The target was the SseB protein N-terminal domain-containing protein from Microterricola.

Target sequence: MSAARPATALERAIARAQQGSISPVTLLWTLSASEIVLLGMEKPPAGALPSSPFLLEDGAKTLLALFTHEDRAQPFLEANPATAPVSGMTVLTRLPDGLGIIVNPGSRLGCEIPAASISEFVEELLSTVIEGSDHAARADAHAVGLRPRIASPCTAQLV

Starting minibinder sequence: MNKLELLQAILKKFIEYGFKYIDEDKVVFYLSEPFKGLKIVISFKSKKFRKSFEEFYKIYKED

All structures and binding outcomes below are computed predictions, with no experimental measurements behind them.

## Variant 1: p.Leu6Glu

The mutation p.Leu6Glu placed a negative charge in the binder's first helix, where leucine had grazed target Ala156. Predicted binding was essentially unchanged, and the starting design remained the baseline. The binder shifted, and Glu6 found no lasting partner, suggesting that the position contributed little in this arrangement.

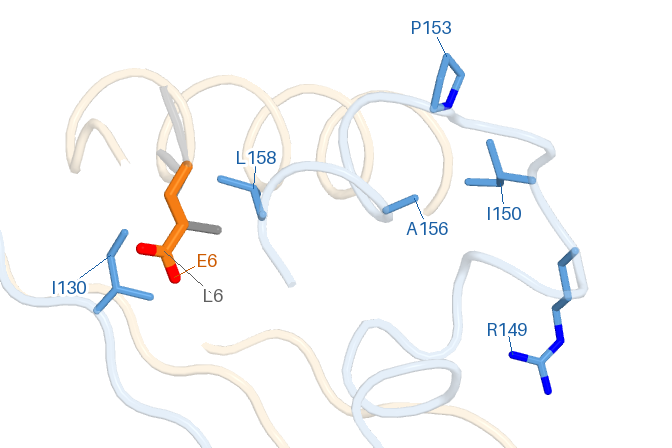
Close-up of p.Leu6Glu, with the old side chain gray, the new one orange, and target residues, including Ile130, Arg149 and Ala156, blue. In every panel, a dashed line is a polar contact in that particular model; the description keeps to bonds found in a majority of the models.

## Variant 2: p.Leu6Ile

With p.Leu6Ile, the same leucine near target Ala156 became its beta-branched isomer. This had no appreciable effect on predicted binding and was not kept. Ile6 only brushed target Ile130, apparently trading one marginal contact for another.

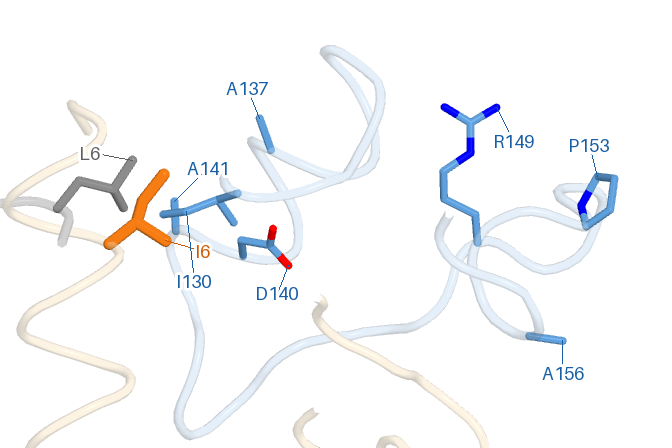
The p.Leu6Ile site with target Ile130, Ala137 and Ala156.

## Variant 3: p.Leu38Lys

In a binder loop, p.Leu38Lys replaced a leucine that lay against target Asp134. The mutation was predicted to strengthen binding and entered the baseline.

The binder repositioned, with Lys38 against target His135. Binder Leu6, Leu31 and Phe35 gained contacts with target Ser133, His135 and Arg138, respectively, while binder Lys39 lost its backbone hydrogen bond to target Ser133. Lysine may have suited this polar stretch better than leucine, although it formed no salt bridge.

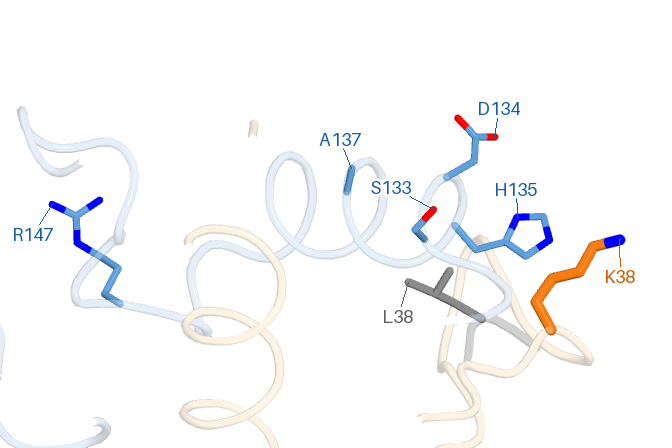
The p.Leu38Lys site with target Ser133, Asp134 and His135.

## Variant 4: p.Ile42Leu

The mutation p.Ile42Leu altered the binder's third strand, where isoleucine lightly touched target Thr128 and Val129. Binding was predicted to stay level, so the baseline stood. Leu42 settled against target Thr128 and Ile130, and binder Tyr60 reached target Ala33, but binder Glu55 lost its hydrogen bond to the target Ser23 backbone. These changes may have cancelled out.

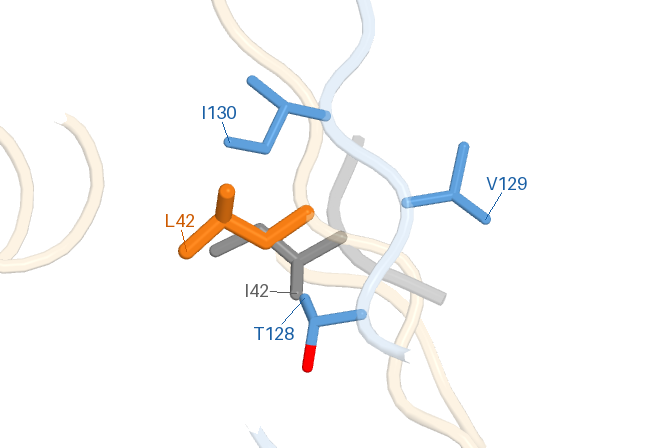
Target Thr128, Val129 and Ile130 around p.Ile42Leu.

## Variant 5: p.Leu11Ala

In the binder's first helix, p.Leu11Ala shortened a side chain that rested on target Trp29. Weaker binding was predicted, and leucine was retained. Ala11 met target Ala33 instead, and the binder moved, making a few new contacts but losing those that its Leu6, Leu31 and Phe35 had gained in variant 3. A methyl group was probably too small to cover the tryptophan ring.

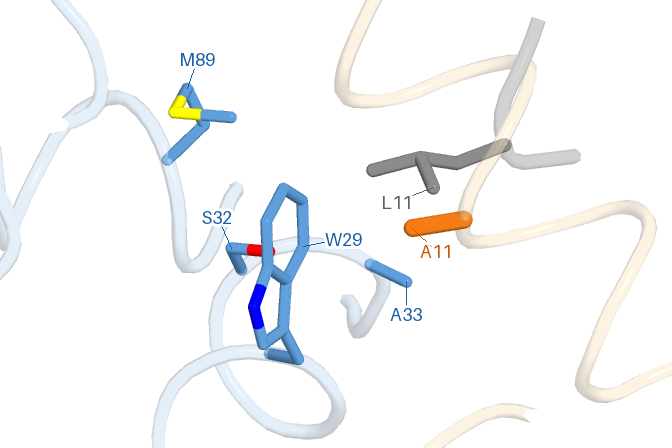
The p.Leu11Ala site with target Trp29, Ala33 and Met89.

## Variant 6: p.Phe49Ala

Phe49, in the binder's second helix, contacted target Val25, Trp29, Phe121, Glu124 and Leu125 before p.Phe49Ala removed its ring. The variant was predicted to weaken binding and was dropped. Ala49 only skimmed target Trp29 and Glu124, and the same three contacts from variant 3 gave way to others as the binder moved. The ring likely served as a hydrophobic bridge between two target helices.

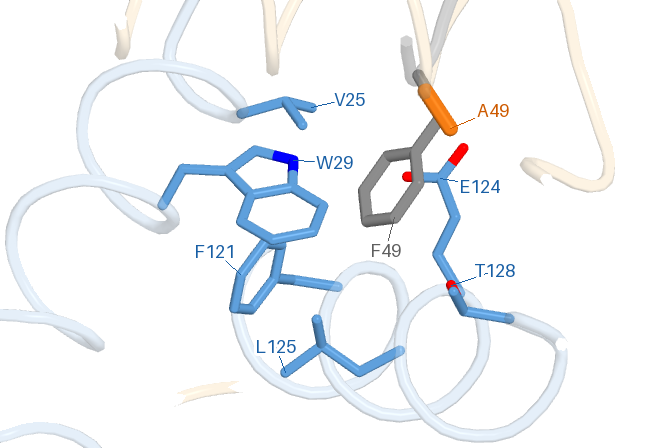
Target Val25, Trp29, Phe121, Glu124 and Leu125 around p.Phe49Ala.

## Variant 7: p.Lys3Leu

Near the start of the binder's first helix, p.Lys3Leu replaced a lysine that hydrogen-bonded to the backbone of target Leu126 and Thr128. Predicted binding weakened, so lysine stayed. Leu3 made nonpolar contacts with target Leu126 and Ile130 in a rearranged complex. These, and new contacts from binder Tyr60, apparently could not replace an amine able to satisfy backbone carbonyls at the end of a target helix.

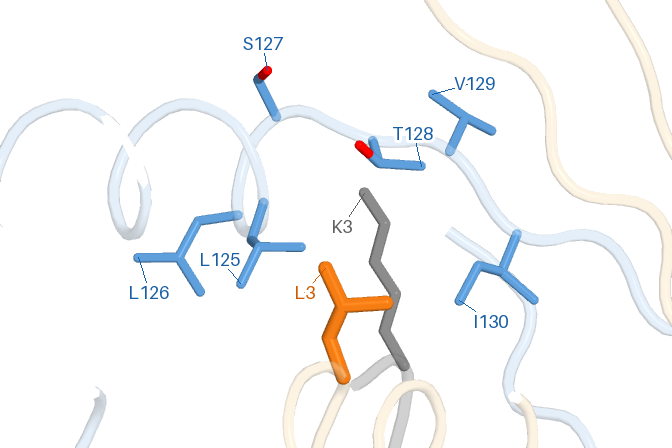
The p.Lys3Leu site with target Leu126, Thr128 and Ile130.

## Variant 8: p.Ser52Lys

The mutation p.Ser52Lys lengthened a residue in the binder's second helix that touched target Val25 and hydrogen-bonded through its backbone to target Thr26. It was predicted to weaken binding and was discarded.

Lys52 lay against target Ser23 and Val25 without the Thr26 bond. Binder Glu55 also lost its bond to target Ser23, although binder Glu5 gained a salt bridge with target Arg94. The long side chain may have displaced a helix that serine had allowed to sit close.

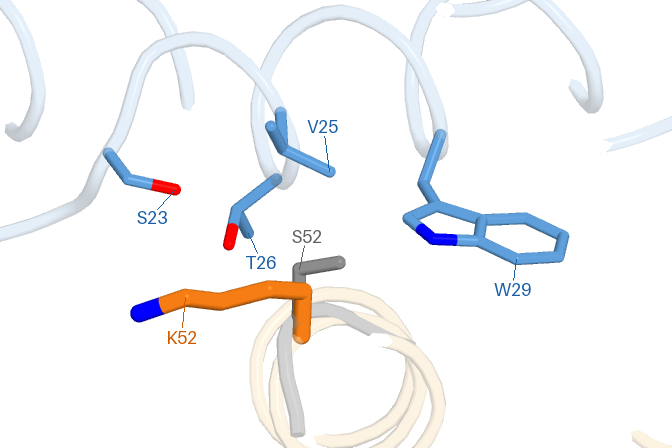
Target Ser23, Val25, Thr26 and Trp29 around p.Ser52Lys.

## Variant 9: p.Leu11Tyr

With p.Leu11Tyr, an aromatic ring replaced the first-helix leucine facing target Trp29. The prediction was for weaker binding, and the baseline was kept. The binder could not be placed reliably, leaving its new contacts unknown. Together with the alanine result, this suggested a need for a medium-sized nonpolar side chain.

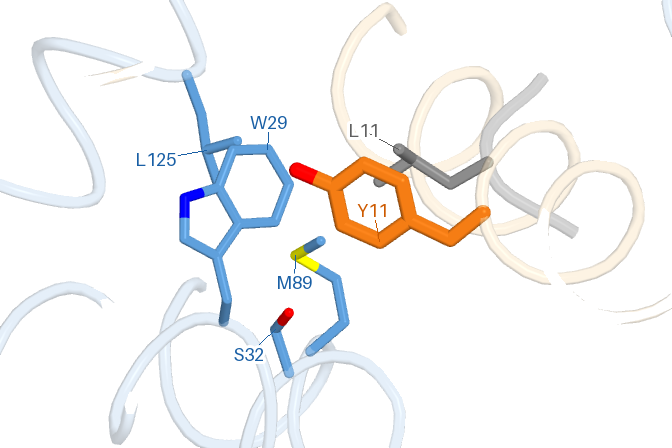
The p.Leu11Tyr site with target Trp29, Met89 and Leu125.

## Variant 10: p.Phe53Ile

In the binder's second helix, p.Phe53Ile changed another neighbor of target Trp29. This too was predicted to weaken binding and was not adopted. No dependable model of the complex emerged, so contacts could not explain the result. Isoleucine may have been a poor substitute for a flat ring beside tryptophan.

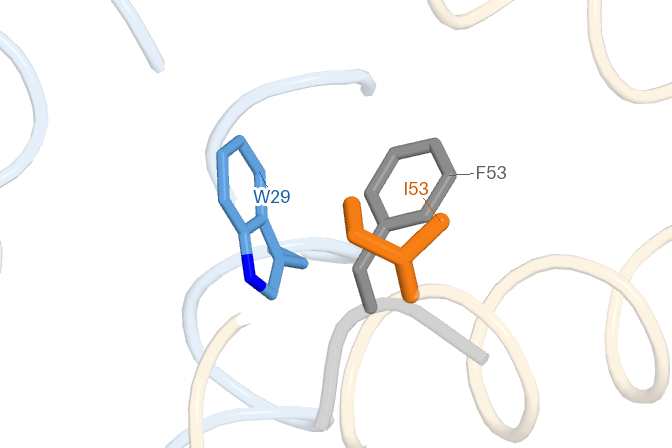
Target Trp29 beside p.Phe53Ile.

## Variant 11: p.Gln8Asp

Gln8, in the binder's first helix, hydrogen-bonded to target Ser87 and touched target Met89; p.Gln8Asp made it shorter and acidic. Stronger binding was predicted, and the mutation joined p.Leu38Lys in the baseline.

Asp8 kept the Met89 contact but not the hydrogen bond. As the binder moved, its Leu6 and Val41 also lost packing against target Ser133 and Glu131, respectively. The contacts did not account for the gain.

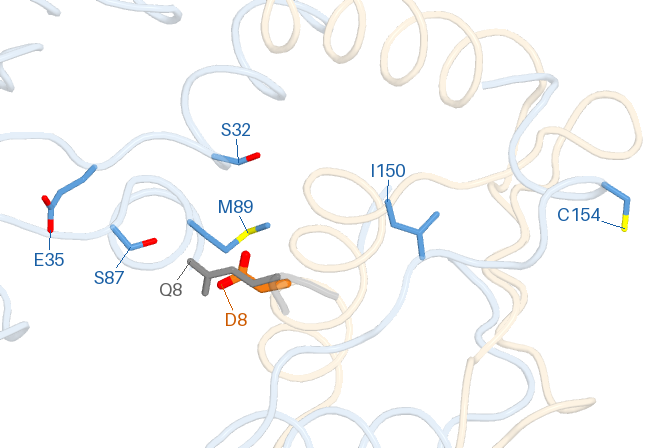
The p.Gln8Asp site with target Glu35, Ser87 and Met89.

## Variant 12: p.Phe44Gln

In the loop after the binder's third strand, p.Phe44Gln substituted an amide for a ring touching target Trp29 and Thr128. Binding was predicted to weaken, so phenylalanine remained. In a shifted complex, Gln44 hydrogen-bonded to target Thr128 and the target Glu124 backbone but no longer reached Trp29. The polar bonds probably did not repay the lost aromatic packing.

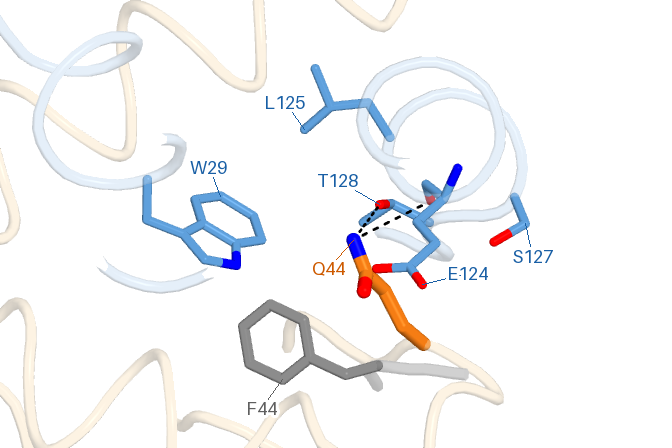
Target Trp29, Glu124 and Thr128 around p.Phe44Gln.

## Variant 13: p.Leu6Glu

The mutation p.Leu6Glu recurred on the updated baseline, where binder Leu6 lay against target Ile130. This time it was predicted to strengthen binding, and it was carried forward.

Glu6 kept the Ile130 contact and both touched and hydrogen-bonded to target Ser133. With the accompanying shift, binder Lys3 packed against target Leu126, and binder Lys13 formed a salt bridge with target Asp140. The contrast with variant 1 suggested that the intervening mutations had positioned the helix so that the carboxylate could find a partner.

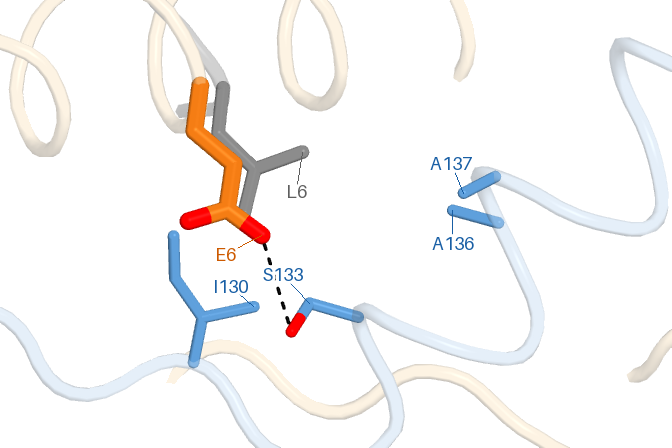
The p.Leu6Glu site with target Ile130, Ser133 and Ala136.

## Variant 14: p.Ile40Val

On the binder's third strand, p.Ile40Val trimmed one carbon from a side chain contacting target Ala136. Predicted binding weakened, and the mutation was set aside. Val40 still touched Ala136, so the contacts offered no clear cause, though valine may have filled the space less snugly.

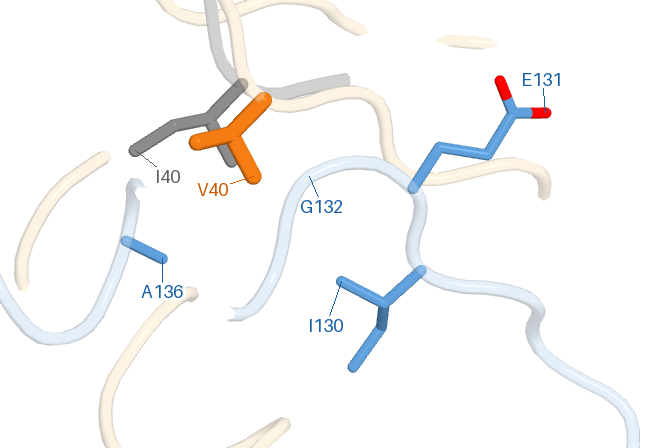
Target Ile130, Gly132 and Ala136 around p.Ile40Val.

## Variant 15: p.Leu4Phe

The mutation p.Leu4Phe enlarged a residue in the binder's first helix that sat among target Thr93, Leu125 and Leu126. It was predicted to weaken binding sharply and was rejected.

Phe4 retained all three partners and added target Val122. Other contacts also appeared, but binder Leu7 lost target Thr128 and binder Ile10 lost target Ala136. The ring may have been too bulky for this pocket, disturbing packing farther along the helix.

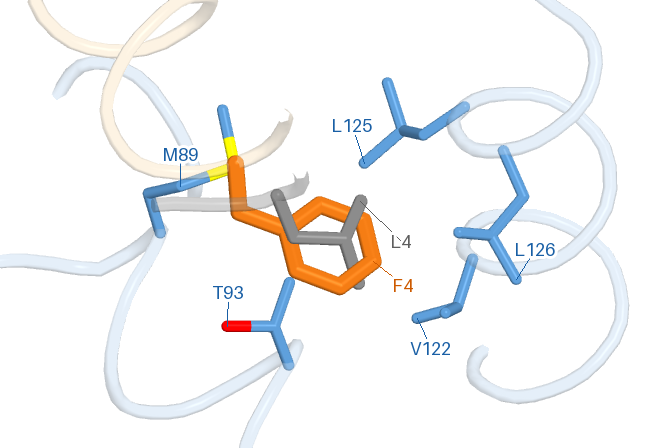
The p.Leu4Phe site with target Thr93, Val122, Leu125 and Leu126.

## Variant 16: p.Tyr21Phe

In the binder's first strand, p.Tyr21Phe removed the hydroxyl from a residue with no persistent target contact. The variant was predicted to bind more weakly and was not retained. Phe21 also stayed off the target, but binder Lys13 lost its salt bridge to target Asp140, and binder Glu55 lost contact with target Ile22. An indirect effect through the binder's fold was plausible.

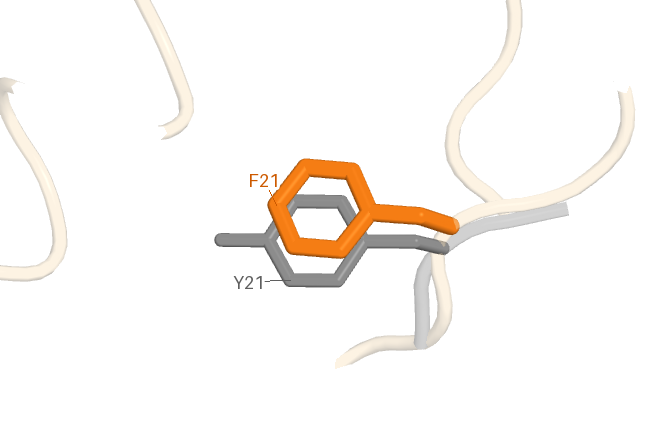
The p.Tyr21Phe site, with no target residue near enough to draw.

## Variant 17: p.Asp23Glu

With p.Asp23Glu, a binder loop residue lacking any regular target partner gained one methylene group. Much weaker binding was predicted, and aspartate stayed. Glu23 did not engage the target either, leaving the result unexplained by contacts. Aspartate often stabilizes turns by bonding to nearby backbone, a role glutamate might not have reproduced.

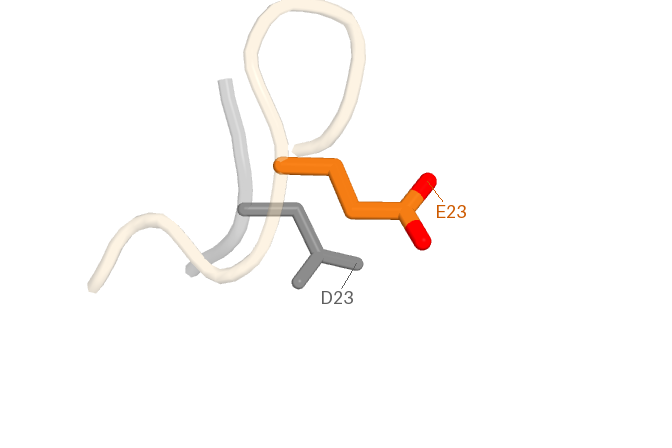
Close-up of p.Asp23Glu, with no target residue in drawing range.

## Variant 18: p.Tyr30Ile

The mutation p.Tyr30Ile replaced a ring on the binder's second strand that had no consistent contact with the target. It was predicted to weaken binding, so the baseline held. Ile30 gained no partner, while binder Ile10, Lys13 and Phe35 lost their interactions with target Ala136, Asp140 and Arg138, respectively. Tyrosine may have supported the structure presenting those residues.

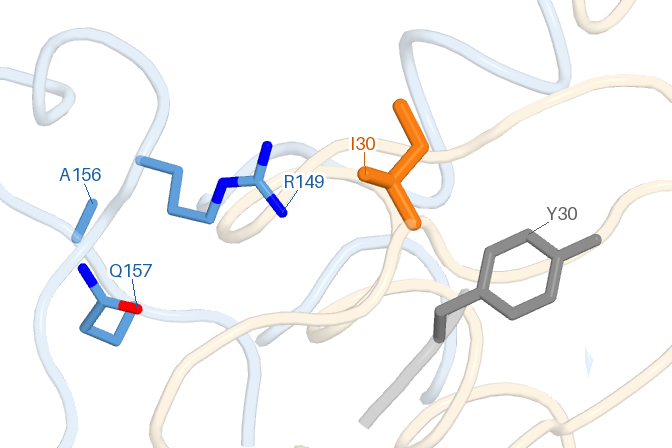
The p.Tyr30Ile site with target Arg149, Ala156 and Gln157.

## Variant 19: p.Glu55Asn

In the binder's second helix, p.Glu55Asn replaced a glutamate that touched target Ile22 and hydrogen-bonded to target Thr26 and the target Ser23 backbone. Predicted binding was about the same, and the mutation was not kept. Asn55 merely grazed Thr26, and several contacts elsewhere lapsed. The glutamate's bonds may have offered little net benefit over bonds to water.

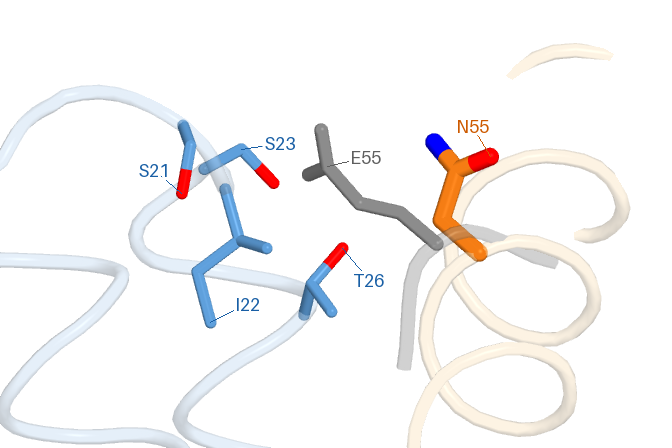
Target Ile22, Ser23 and Thr26 around p.Glu55Asn.

## Final design and target preferences

The best design was variant 13, carrying p.Leu6Glu + p.Gln8Asp + p.Leu38Lys. It was predicted to bind far more strongly than the starting design, and its interface was modelled with confidence.

Final sequence: MNKLEELDAILKKFIEYGFKYIDEDKVVFYLSEPFKGKKIVISFKSKKFRKSFEEFYKIYKED

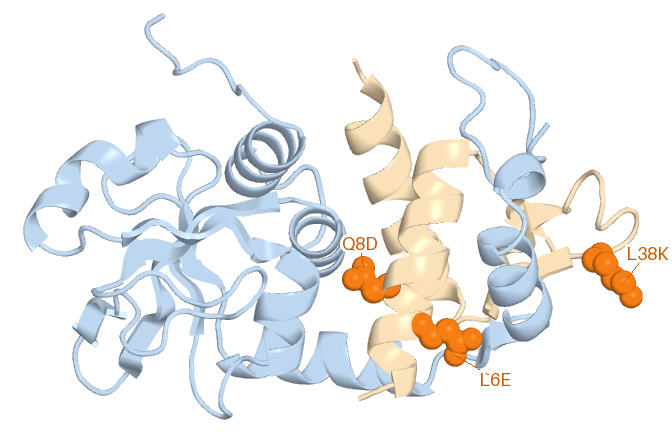
The final complex, with the target pale blue, the binder pale orange, and side chains that differ from the start as orange spheres.

The predictions favored a hydrophobic enclosure of target Trp29, with phenylalanine at binder positions 44, 49 and 53 and leucine at 11; binder Phe56 also took part but was never varied. Near target Leu125 and Leu126, they favored leucine at binder position 4 and a hydrogen-bonding lysine at 3. Binder Val41 and Ser43 paired backbone to backbone with target Glu131 and Val129, and on that binder strand isoleucine was preferred to valine at position 40.

Around this core, the predictions favored polar binder residues: Lys38 beside target His135, Asp8 beside target Met89, a small Ser52 beside target Val25 and, with the first two in place, Glu6 bonded to target Ser133. Salt bridges from binder Lys13 to target Asp140, and from binder Glu62 to target Arg12 and Arg16, were modelled but not tested directly.

The predictions argued against shrinking the hydrophobic side chains around target Trp29 or trading them for hydrogen bonds, and against adding bulk at binder positions 4, 11 and 52. They also favored preserving binder Tyr21, Asp23 and Tyr30, even though none consistently touched the target.